Minibinder mutations against a DUF2147 domain-containing protein

The target is a DUF2147 domain-containing protein from Myxococcia.

Target sequence: MLGVWPADAAPSSSLVGAYTCALASGEVNYPALACKIIKRKAKDGSGRTLWFEKSAGSQRIRGWVAPQEHGFDVDGEFYCPRGACSEKIQVRFVPLDGGFRGRLEHSQGGTITIDLRRK

Starting binder: MKPSPLELFIIGMKIAKENGLIFDGFEVLKDGKYEFIFKNKISDERKKKLAKKYDVIVESVQQ

Predicted starting complex, target first:
């Protein structure tokens, strides 16, 4: 048939959707909560069109999605909706076990893994 | 130095695991104290014991 998959333009629609986010640190697991990737036009002229949100719970993540050949990156923040709690983050998500895995490294030696599964 | 938001999240998950609780999240209060919030019902006595043990404020989503 006639489908042409532009390597970079098509990632927008292929990543869009609802996911579960399972955060963990070492062997300690945070319960999986809803998260999503949606289309959203950046107003800063960057041309970015994919936005990641984990808006459930009191600890939230948001940021711009940059598609990559093997997964995607999120450039954004880990934040509290009400408190003065915000930290800039960059997370590289790679394919793993039918979903994606990202890692947040912290200077004090702590690592948070983020497992995404499509709903 | 004060813990970062990511460190506080890790601390909250550890407290939850050690005590058989489900972590909901944390808040940074205006006086600089940390409040850790759990989904479980927790008696006032248990909240006081946890707060003393970890030197934080402990709350529950459910009363």
């Amino acid at each position: 048939m006639l489908g042409v998959w532009p390597a970079d333009a098509a990632p927008s629609s292929s990543l869009v959707g609802a996911y579960t986010c399972a955060l963990a640190s070492g062997e300690v697991n945070y319960p999986a909560l809803a998260c999503k990737i949606i289309k959203r036009k950046a107003k800063d002229g960057s041309g970015r069109t994919l936005w990641f949100e984990k808006s459930a719970g009191s600890q939230r993540i948001r940021g711009w999605v940059a598609p990559q050949e093997h997964g995607f990156d999120v450039d954004g923040e880990f934040y509290c909706p009400r408190g003065a709690c915000s930290e800039k983050i960059q997370v590289r998500f790679v394919p793993l076990d039918g979903g994606f895995r990202g890692r947040l490294e912290h200077s004090q030696g702590g690592t948070i893994t983020i497992d995404l599964r499509r709903k | 130095m004060k813990p970062s938001p990511l460190e506080l999240f890790i601390i909250g998950m550890k407290i939850a695991k050690e005590n058989g609780l489900i972590f909901d999240g944390f808040e940074v209060l205006k006086d600089g104290k940390y409040e850790f919030i759990f989904k479980n019902k927790i008696s006032d006595e248990r909240k006081k014991k946890l707060a003393k043990k970890y030197d934080v404020i402990v709350e529950s989503v459910q009363q």

All structures and binding outcomes here are computer predictions, not experimental measurements.

Round 1 makes Pro5Trp and Ile10Thr in the binder's first helix. Pro5 rests on target Phe78, Cys85, Ser86 and Glu87, and Ile10 on target Ser25, Gly110 and Ile112. The pair is predicted to destabilize the complex relative to the starting design, which remains the running best. No reliable pose emerges. Tryptophan may overfill proline's site, while threonine offers less nonpolar surface.

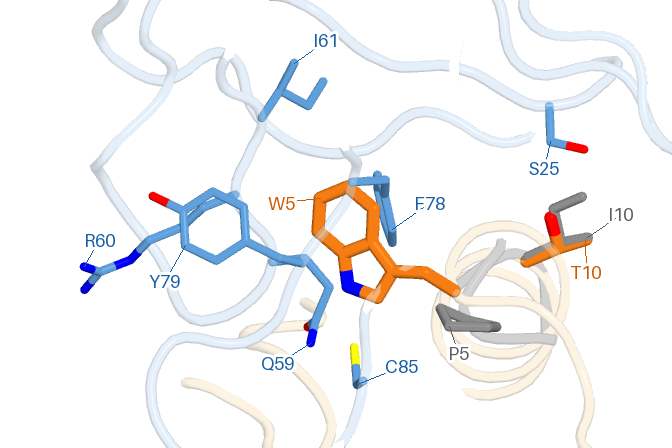
Pro5Trp and Ile10Thr laid onto the earlier pose near target Ser25, Phe78 and Cys85, with old side chains gray, new ones orange and target residues blue. Only one of the repeated predictions is pictured each time, with dashes for its possible hydrogen bonds; the discussion ignores those that don't recur across predictions.

Round 2 tries Phe9Leu and Phe26Gly. Phe9, in the first helix, sits among target Leu23, Tyr30, Gln59, Phe78 and Ile112. Phe26, in the first strand, lies against target Gln59, Cys80 and Cys85, and its backbone hydrogen-bonds to Gln59. The changes hurt predicted binding and are dropped. Placement becomes uncertain, plausibly because two large hydrophobic anchors go at once.

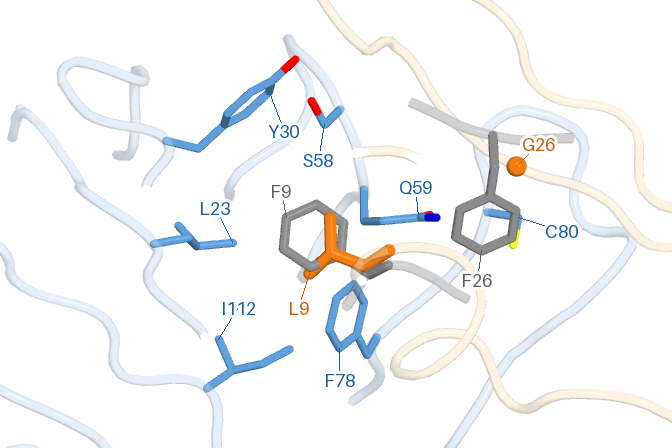
Phe9Leu and Phe26Gly with target Leu23, Tyr30, Gln59, Phe78 and Cys80.

Round 3 pairs Phe9Ile, at that same anchor, with Lys14Ala, at a helix position with no steady target contact. Predicted binding is worse than that of the running best, and the pose is unresolved. Position 9 is the likelier cause, since isoleucine lacks the ring's reach.

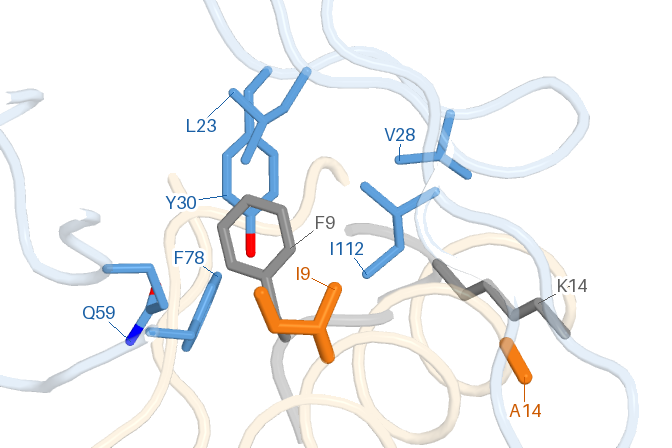
Phe9Ile and Lys14Ala with target Leu23, Tyr30 and Phe78.

Round 4 makes Phe23Tyr and Gly25Leu. The binder's loop residue Phe23 leans on target Tyr30, and Gly25, in the first strand, only grazes target Tyr30, Ser58 and Gln59. With both in place, the binder is expected to underperform the running best. It finds no dependable orientation, perhaps because leucine needs room that glycine does not.

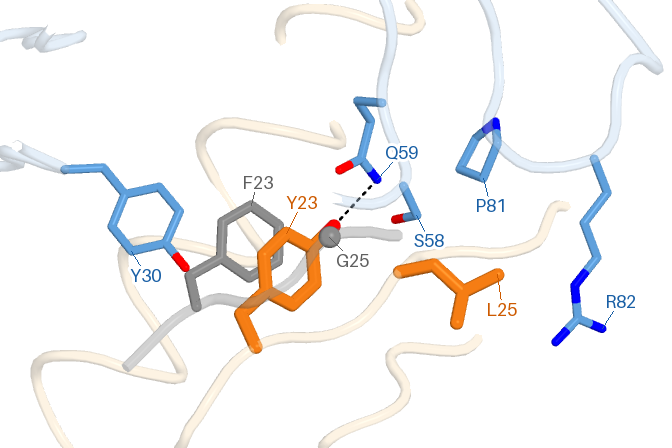
Phe23Tyr and Gly25Leu with target Tyr30, Ser58 and Gln59.

Round 5 combines Pro5Phe and Phe26Leu, whose original side chains both touch target Cys85. The prediction places the variant below the running best, without a trustworthy pose. Adding bulk at one position and trimming the other may spoil the fit around that cysteine.

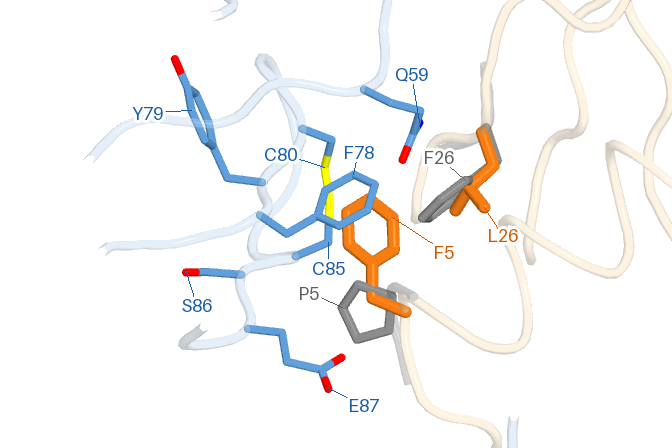
Pro5Phe and Phe26Leu with target Phe78, Cys80 and Cys85.

Round 6 makes Ser4Gln and Phe9Thr. Ser4, just before the helix, hydrogen-bonds to target Glu87 and His106, while Phe9 fills its largely hydrophobic site. The modelled complex is destabilized, and its arrangement is unclear. Glutamine may be too long for serine's bonds, and threonine too small and polar to replace the ring.

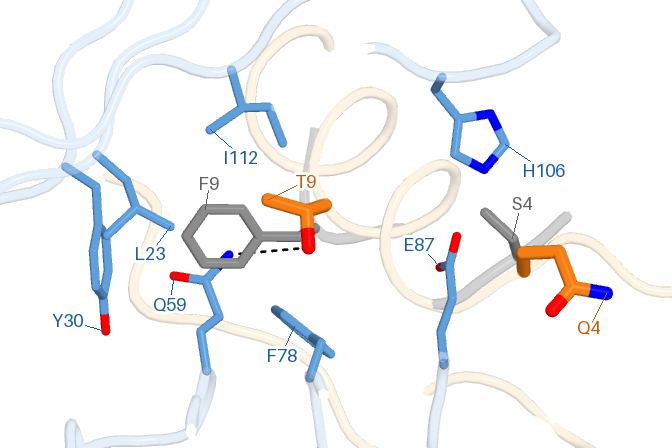
Ser4Gln and Phe9Thr with target Tyr30, Phe78, Glu87 and His106.

Round 7 turns to Phe9Tyr and Phe23Val, replacing two rings that touch target Tyr30. This hurts predicted binding, and no firm pose results. The added hydroxyl may lack room or a partner, or valine may fall short of Tyr30.

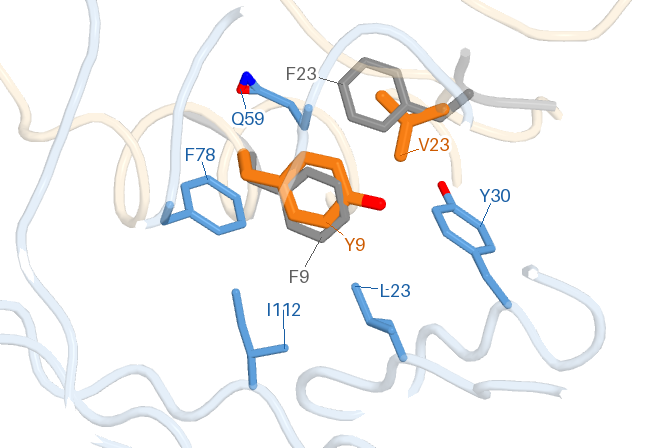
Phe9Tyr and Phe23Val with target Leu23, Tyr30 and Phe78.

Round 8 makes Phe26Ile and Glu27Asp in the first strand. Phe26 covers target Gln59, Cys80 and Cys85, and Glu27 forms a salt bridge with target Arg82. Computed binding is on par with that of the running best, which stays. Ile26 keeps only the backbone bond to Gln59, and Asp27 has no steady contact. New hydrogen bonds may compensate, from the binder's Phe23 backbone to target Tyr30 and from its Asp24 to target Ser58.

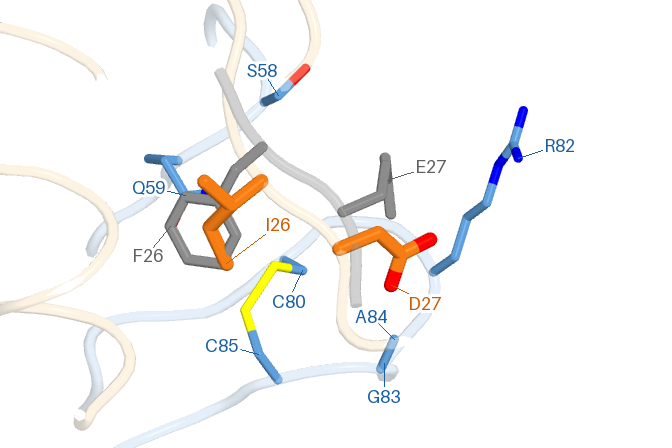
Phe26Ile and Glu27Asp with target Gln59, Cys80, Arg82 and Cys85.

Round 9 tries Asp24Glu with Phe26Ile. In the running best these strand residues make backbone hydrogen bonds to target Tyr30 and Gln59, respectively. The variant is predicted to underperform, and cannot be placed reliably. Since Ile26 was tolerated in round 8, the longer glutamate may be at fault, though Asp27 is also absent here.

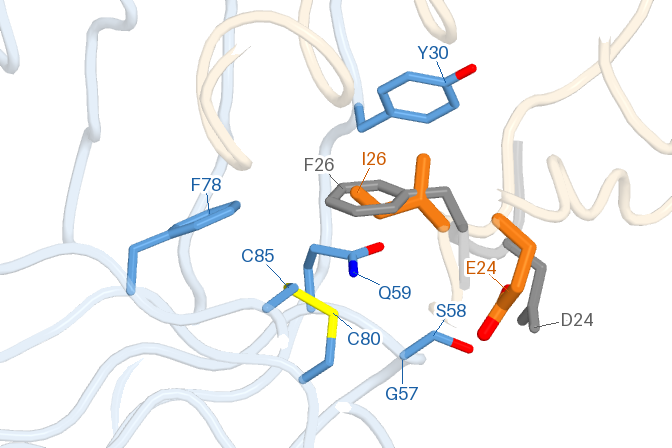
Asp24Glu and Phe26Ile with target Tyr30, Ser58 and Gln59.

Round 10 makes Asp24Asn and Asp55Asn. Asp24 has its backbone bond to target Tyr30, while Asp55 sits in a loop with no steady target contact. The prediction puts the pair far above the running best, and both are carried forward. Asn24 merely brushes target Tyr30, Pro31 and Ser58, Asn55 stays out of contact, and the binder's Glu27 gains a hydrogen bond to Ser58. These contacts hardly explain so large a gain. Removing negative charge may help, but neither mutation is tested alone.

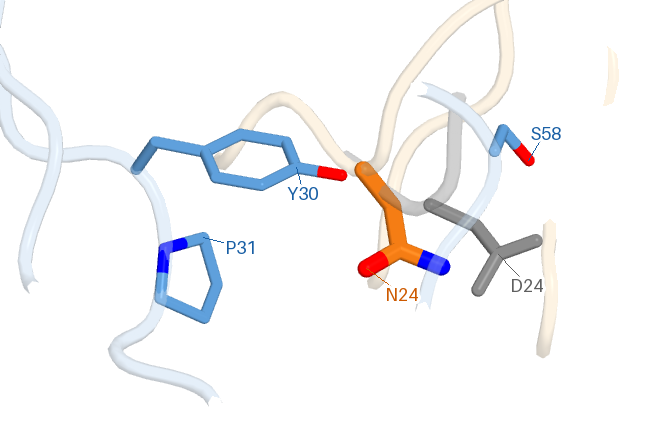
Asp24Asn with target Tyr30, Pro31 and Ser58.

Round 11 makes Ile37Lys in the second strand and Gln62Glu near the C terminus. Neither original residue steadily touches the target. The mutations stabilize the modelled complex and join the running best. Lys37 hydrogen-bonds to target Ser58, while Glu62 makes no lasting contact. The long, polar lysine may add enough to outweigh two lost contacts, binder Leu6 with target His106 and binder Glu7 with target Gln108.

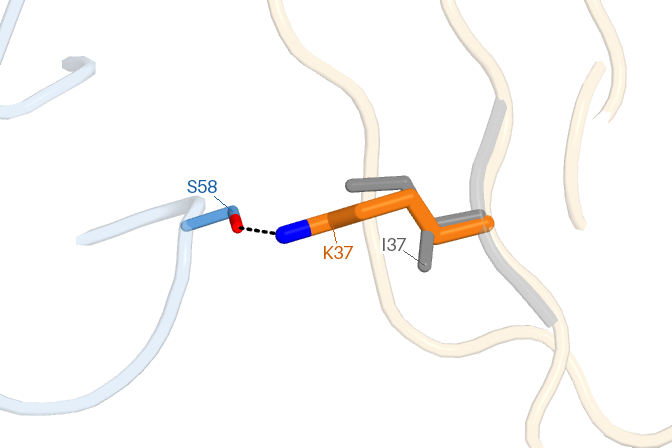
Ile37Lys with target Ser58.

Round 12 tries Glu7Gln and Ile22Asp. Glu7, in the first helix, lies against target His106, and loop residue Ile22 against target Pro31. Predicted binding is about unchanged, and neither is kept. Gln7 retains His106, Asp22 loses Pro31, and the binder's Val28 picks up target Cys85. The charge at 7 and the packing at 22 thus seem dispensable, unless the effects cancel.

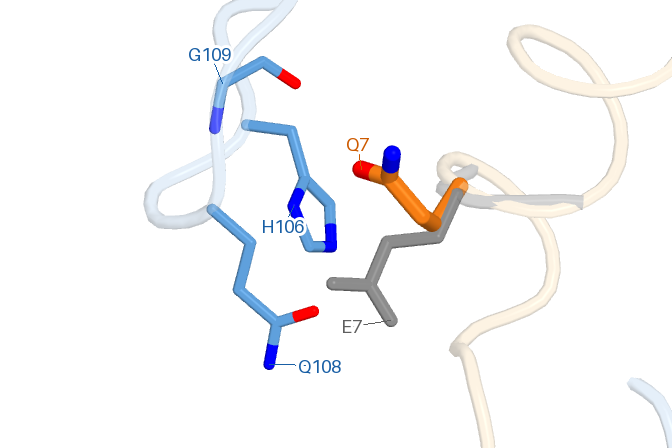
Glu7Gln with target His106 and Gln108.

Round 13 combines Pro5Met and Gly25Thr, changing the proline seated on target Phe78 and Cys85 and the glycine that skims the target surface. Predicted binding is far worse than that of the running best, with no credible pose. As in rounds 1, 4 and 5, larger side chains may crowd these close approaches.

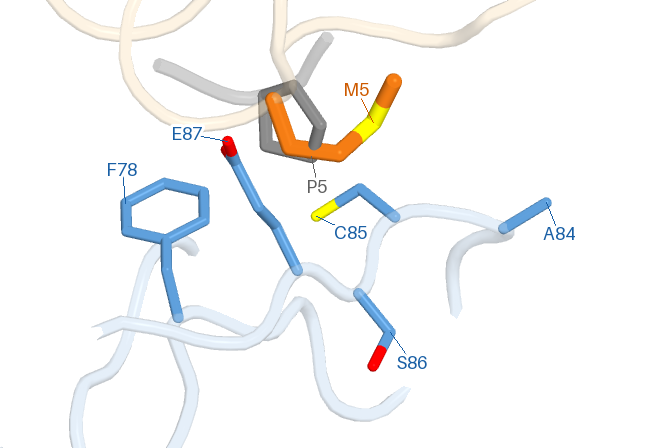
Pro5Met with target Phe78, Cys85, Ser86 and Glu87.

Round 14 makes Met13Leu, Lys17Ser and Ala51Ser. In the first helix, Met13 spans target Ala24, Ser25, Val28, Asn29 and Tyr30, and Lys17 touches target Val28. Ala51, in the second helix, has no steady contact. The variant is expected to outbind the running best and replaces it. Leu13 keeps Ser25, Val28 and Tyr30, Ser17 keeps Val28, and Ser51 stays out of contact. Less flexible side chains may cost less to order on binding, though no single mutation can be credited.

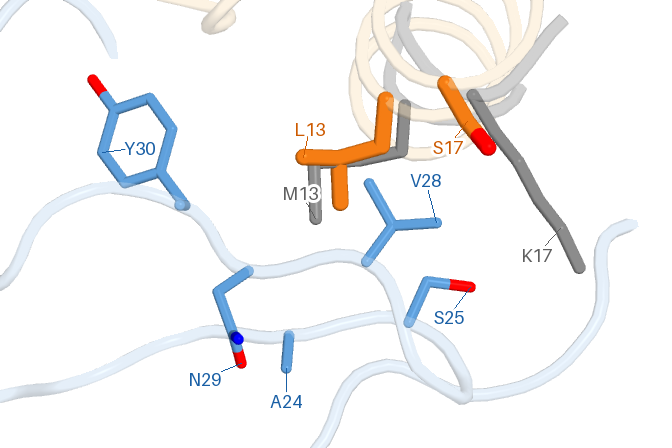
Met13Leu and Lys17Ser with target Ser25, Val28 and Tyr30.

Round 15 makes Phe23Glu, Phe26His and Val28Pro. The rings contact target Tyr30 and the Cys80 and Cys85 patch, respectively, while the binder's Val28 grazes target Gly83, Ala84 and Cys85. The prediction falls far below the running best and leaves the pose undetermined. Polar replacements probably weaken the packing, and proline may distort the first strand.

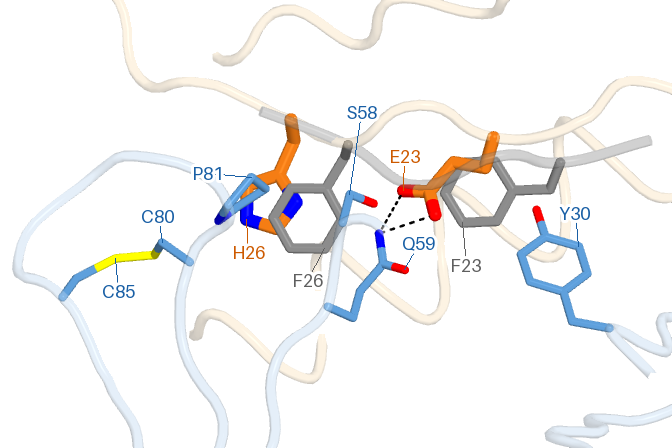
Phe23Glu and Phe26His with target Tyr30, Gln59, Cys80 and Cys85.

Round 16 tries Leu13Val and Phe26Ser. Leu13 meets target Ser25, Val28 and Tyr30, and Phe26 covers target Gln59 and the two cysteines. The modelled complex is greatly destabilized, with no settled arrangement. Both substitutions likely strip away useful hydrophobic surface.

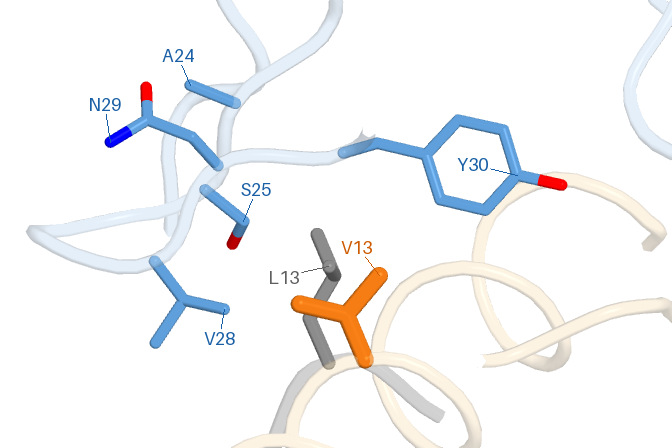
Leu13Val with target Ser25, Val28 and Tyr30.

Round 17 makes Leu6Ile and Leu13Ile in the first helix. Leu6 contacts target Phe78, Glu87 and Leu104, with a backbone bond to Glu87, and Leu13 reaches target Tyr30. The swap hurts predicted binding. Ile6 keeps its contacts and adds target Ile112, and the binder's Ile10 gains target Thr111, but Ile13 loses Tyr30. That loss may matter more, and branching next to the backbone also suits a helix less well.

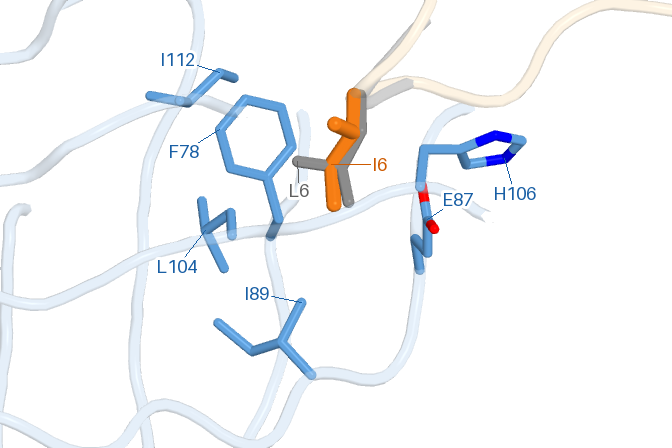
Leu6Ile with target Phe78, Glu87, Leu104 and Ile112.

Round 18 pairs Phe23Tyr with Phe26Lys, changing the rings that lie on target Tyr30 and on target Gln59, Cys80 and Cys85. Computed binding is far worse than that of the running best, and the binder has no reliable placement. Lysine probably suits the nonpolar cysteine patch poorly, although Tyr23 also appeared in the weaker variant of round 4.

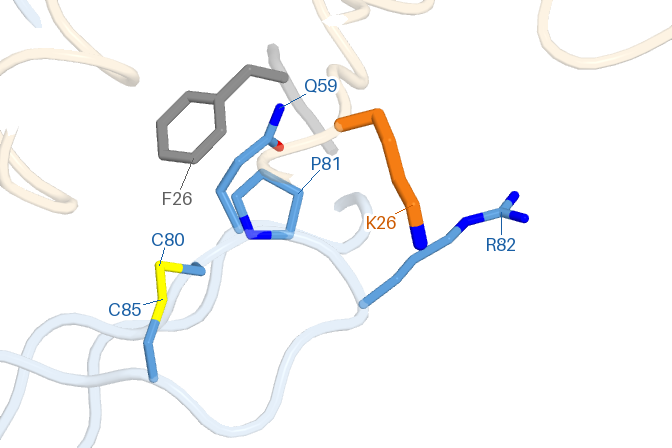
Phe26Lys with target Gln59, Cys80, Arg82 and Cys85.

The best design overall comes from round 14 and carries Met13Leu, Lys17Ser, Asp24Asn, Ile37Lys, Ala51Ser, Asp55Asn and Gln62Glu. It is predicted to bind far better than the start, with a confidently modelled interface.

Final binder: MKPSPLELFIIGLKIASENGLIFNGFEVLKDGKYEFKFKNKISDERKKKLSKKYNVIVESVEQ

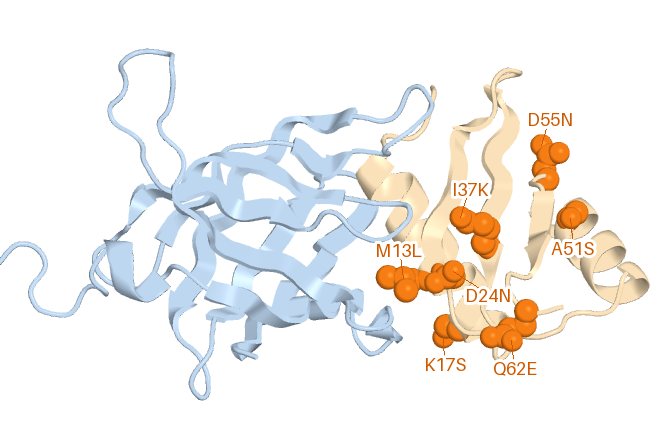
The whole final complex, with the target pale blue, the binder pale orange and side chains that differ from the start as orange spheres.

The predictions favor a hydrophobic helix face laid over target Leu23, Tyr30, Phe78 and Ile112. On the binder this means compact Pro5, aromatic Phe9, aliphatic Ile10 and leucines at 6 and 13, with Leu13 reaching Tyr30. Beside the helix, they favor Phe23 on target Tyr30 and Phe26 on target Cys80 and Cys85, with its backbone bonded to target Gln59. Isoleucine at 26 is tolerated in one pairing only.

Around this core, the predictions favor polar binder residues: Ser4 and Glu7 bonding to target His106, Ser4 also to target Glu87, Glu27 and Lys37 to target Ser58, and neutral Asn24 nearby. They disfavor bulk at binder positions 5 and 25, any tested replacement of Phe9 or Phe23, valine or isoleucine at 13, and tiny or polar residues at 26. Every round changes several residues together, so each single-position preference remains an inference.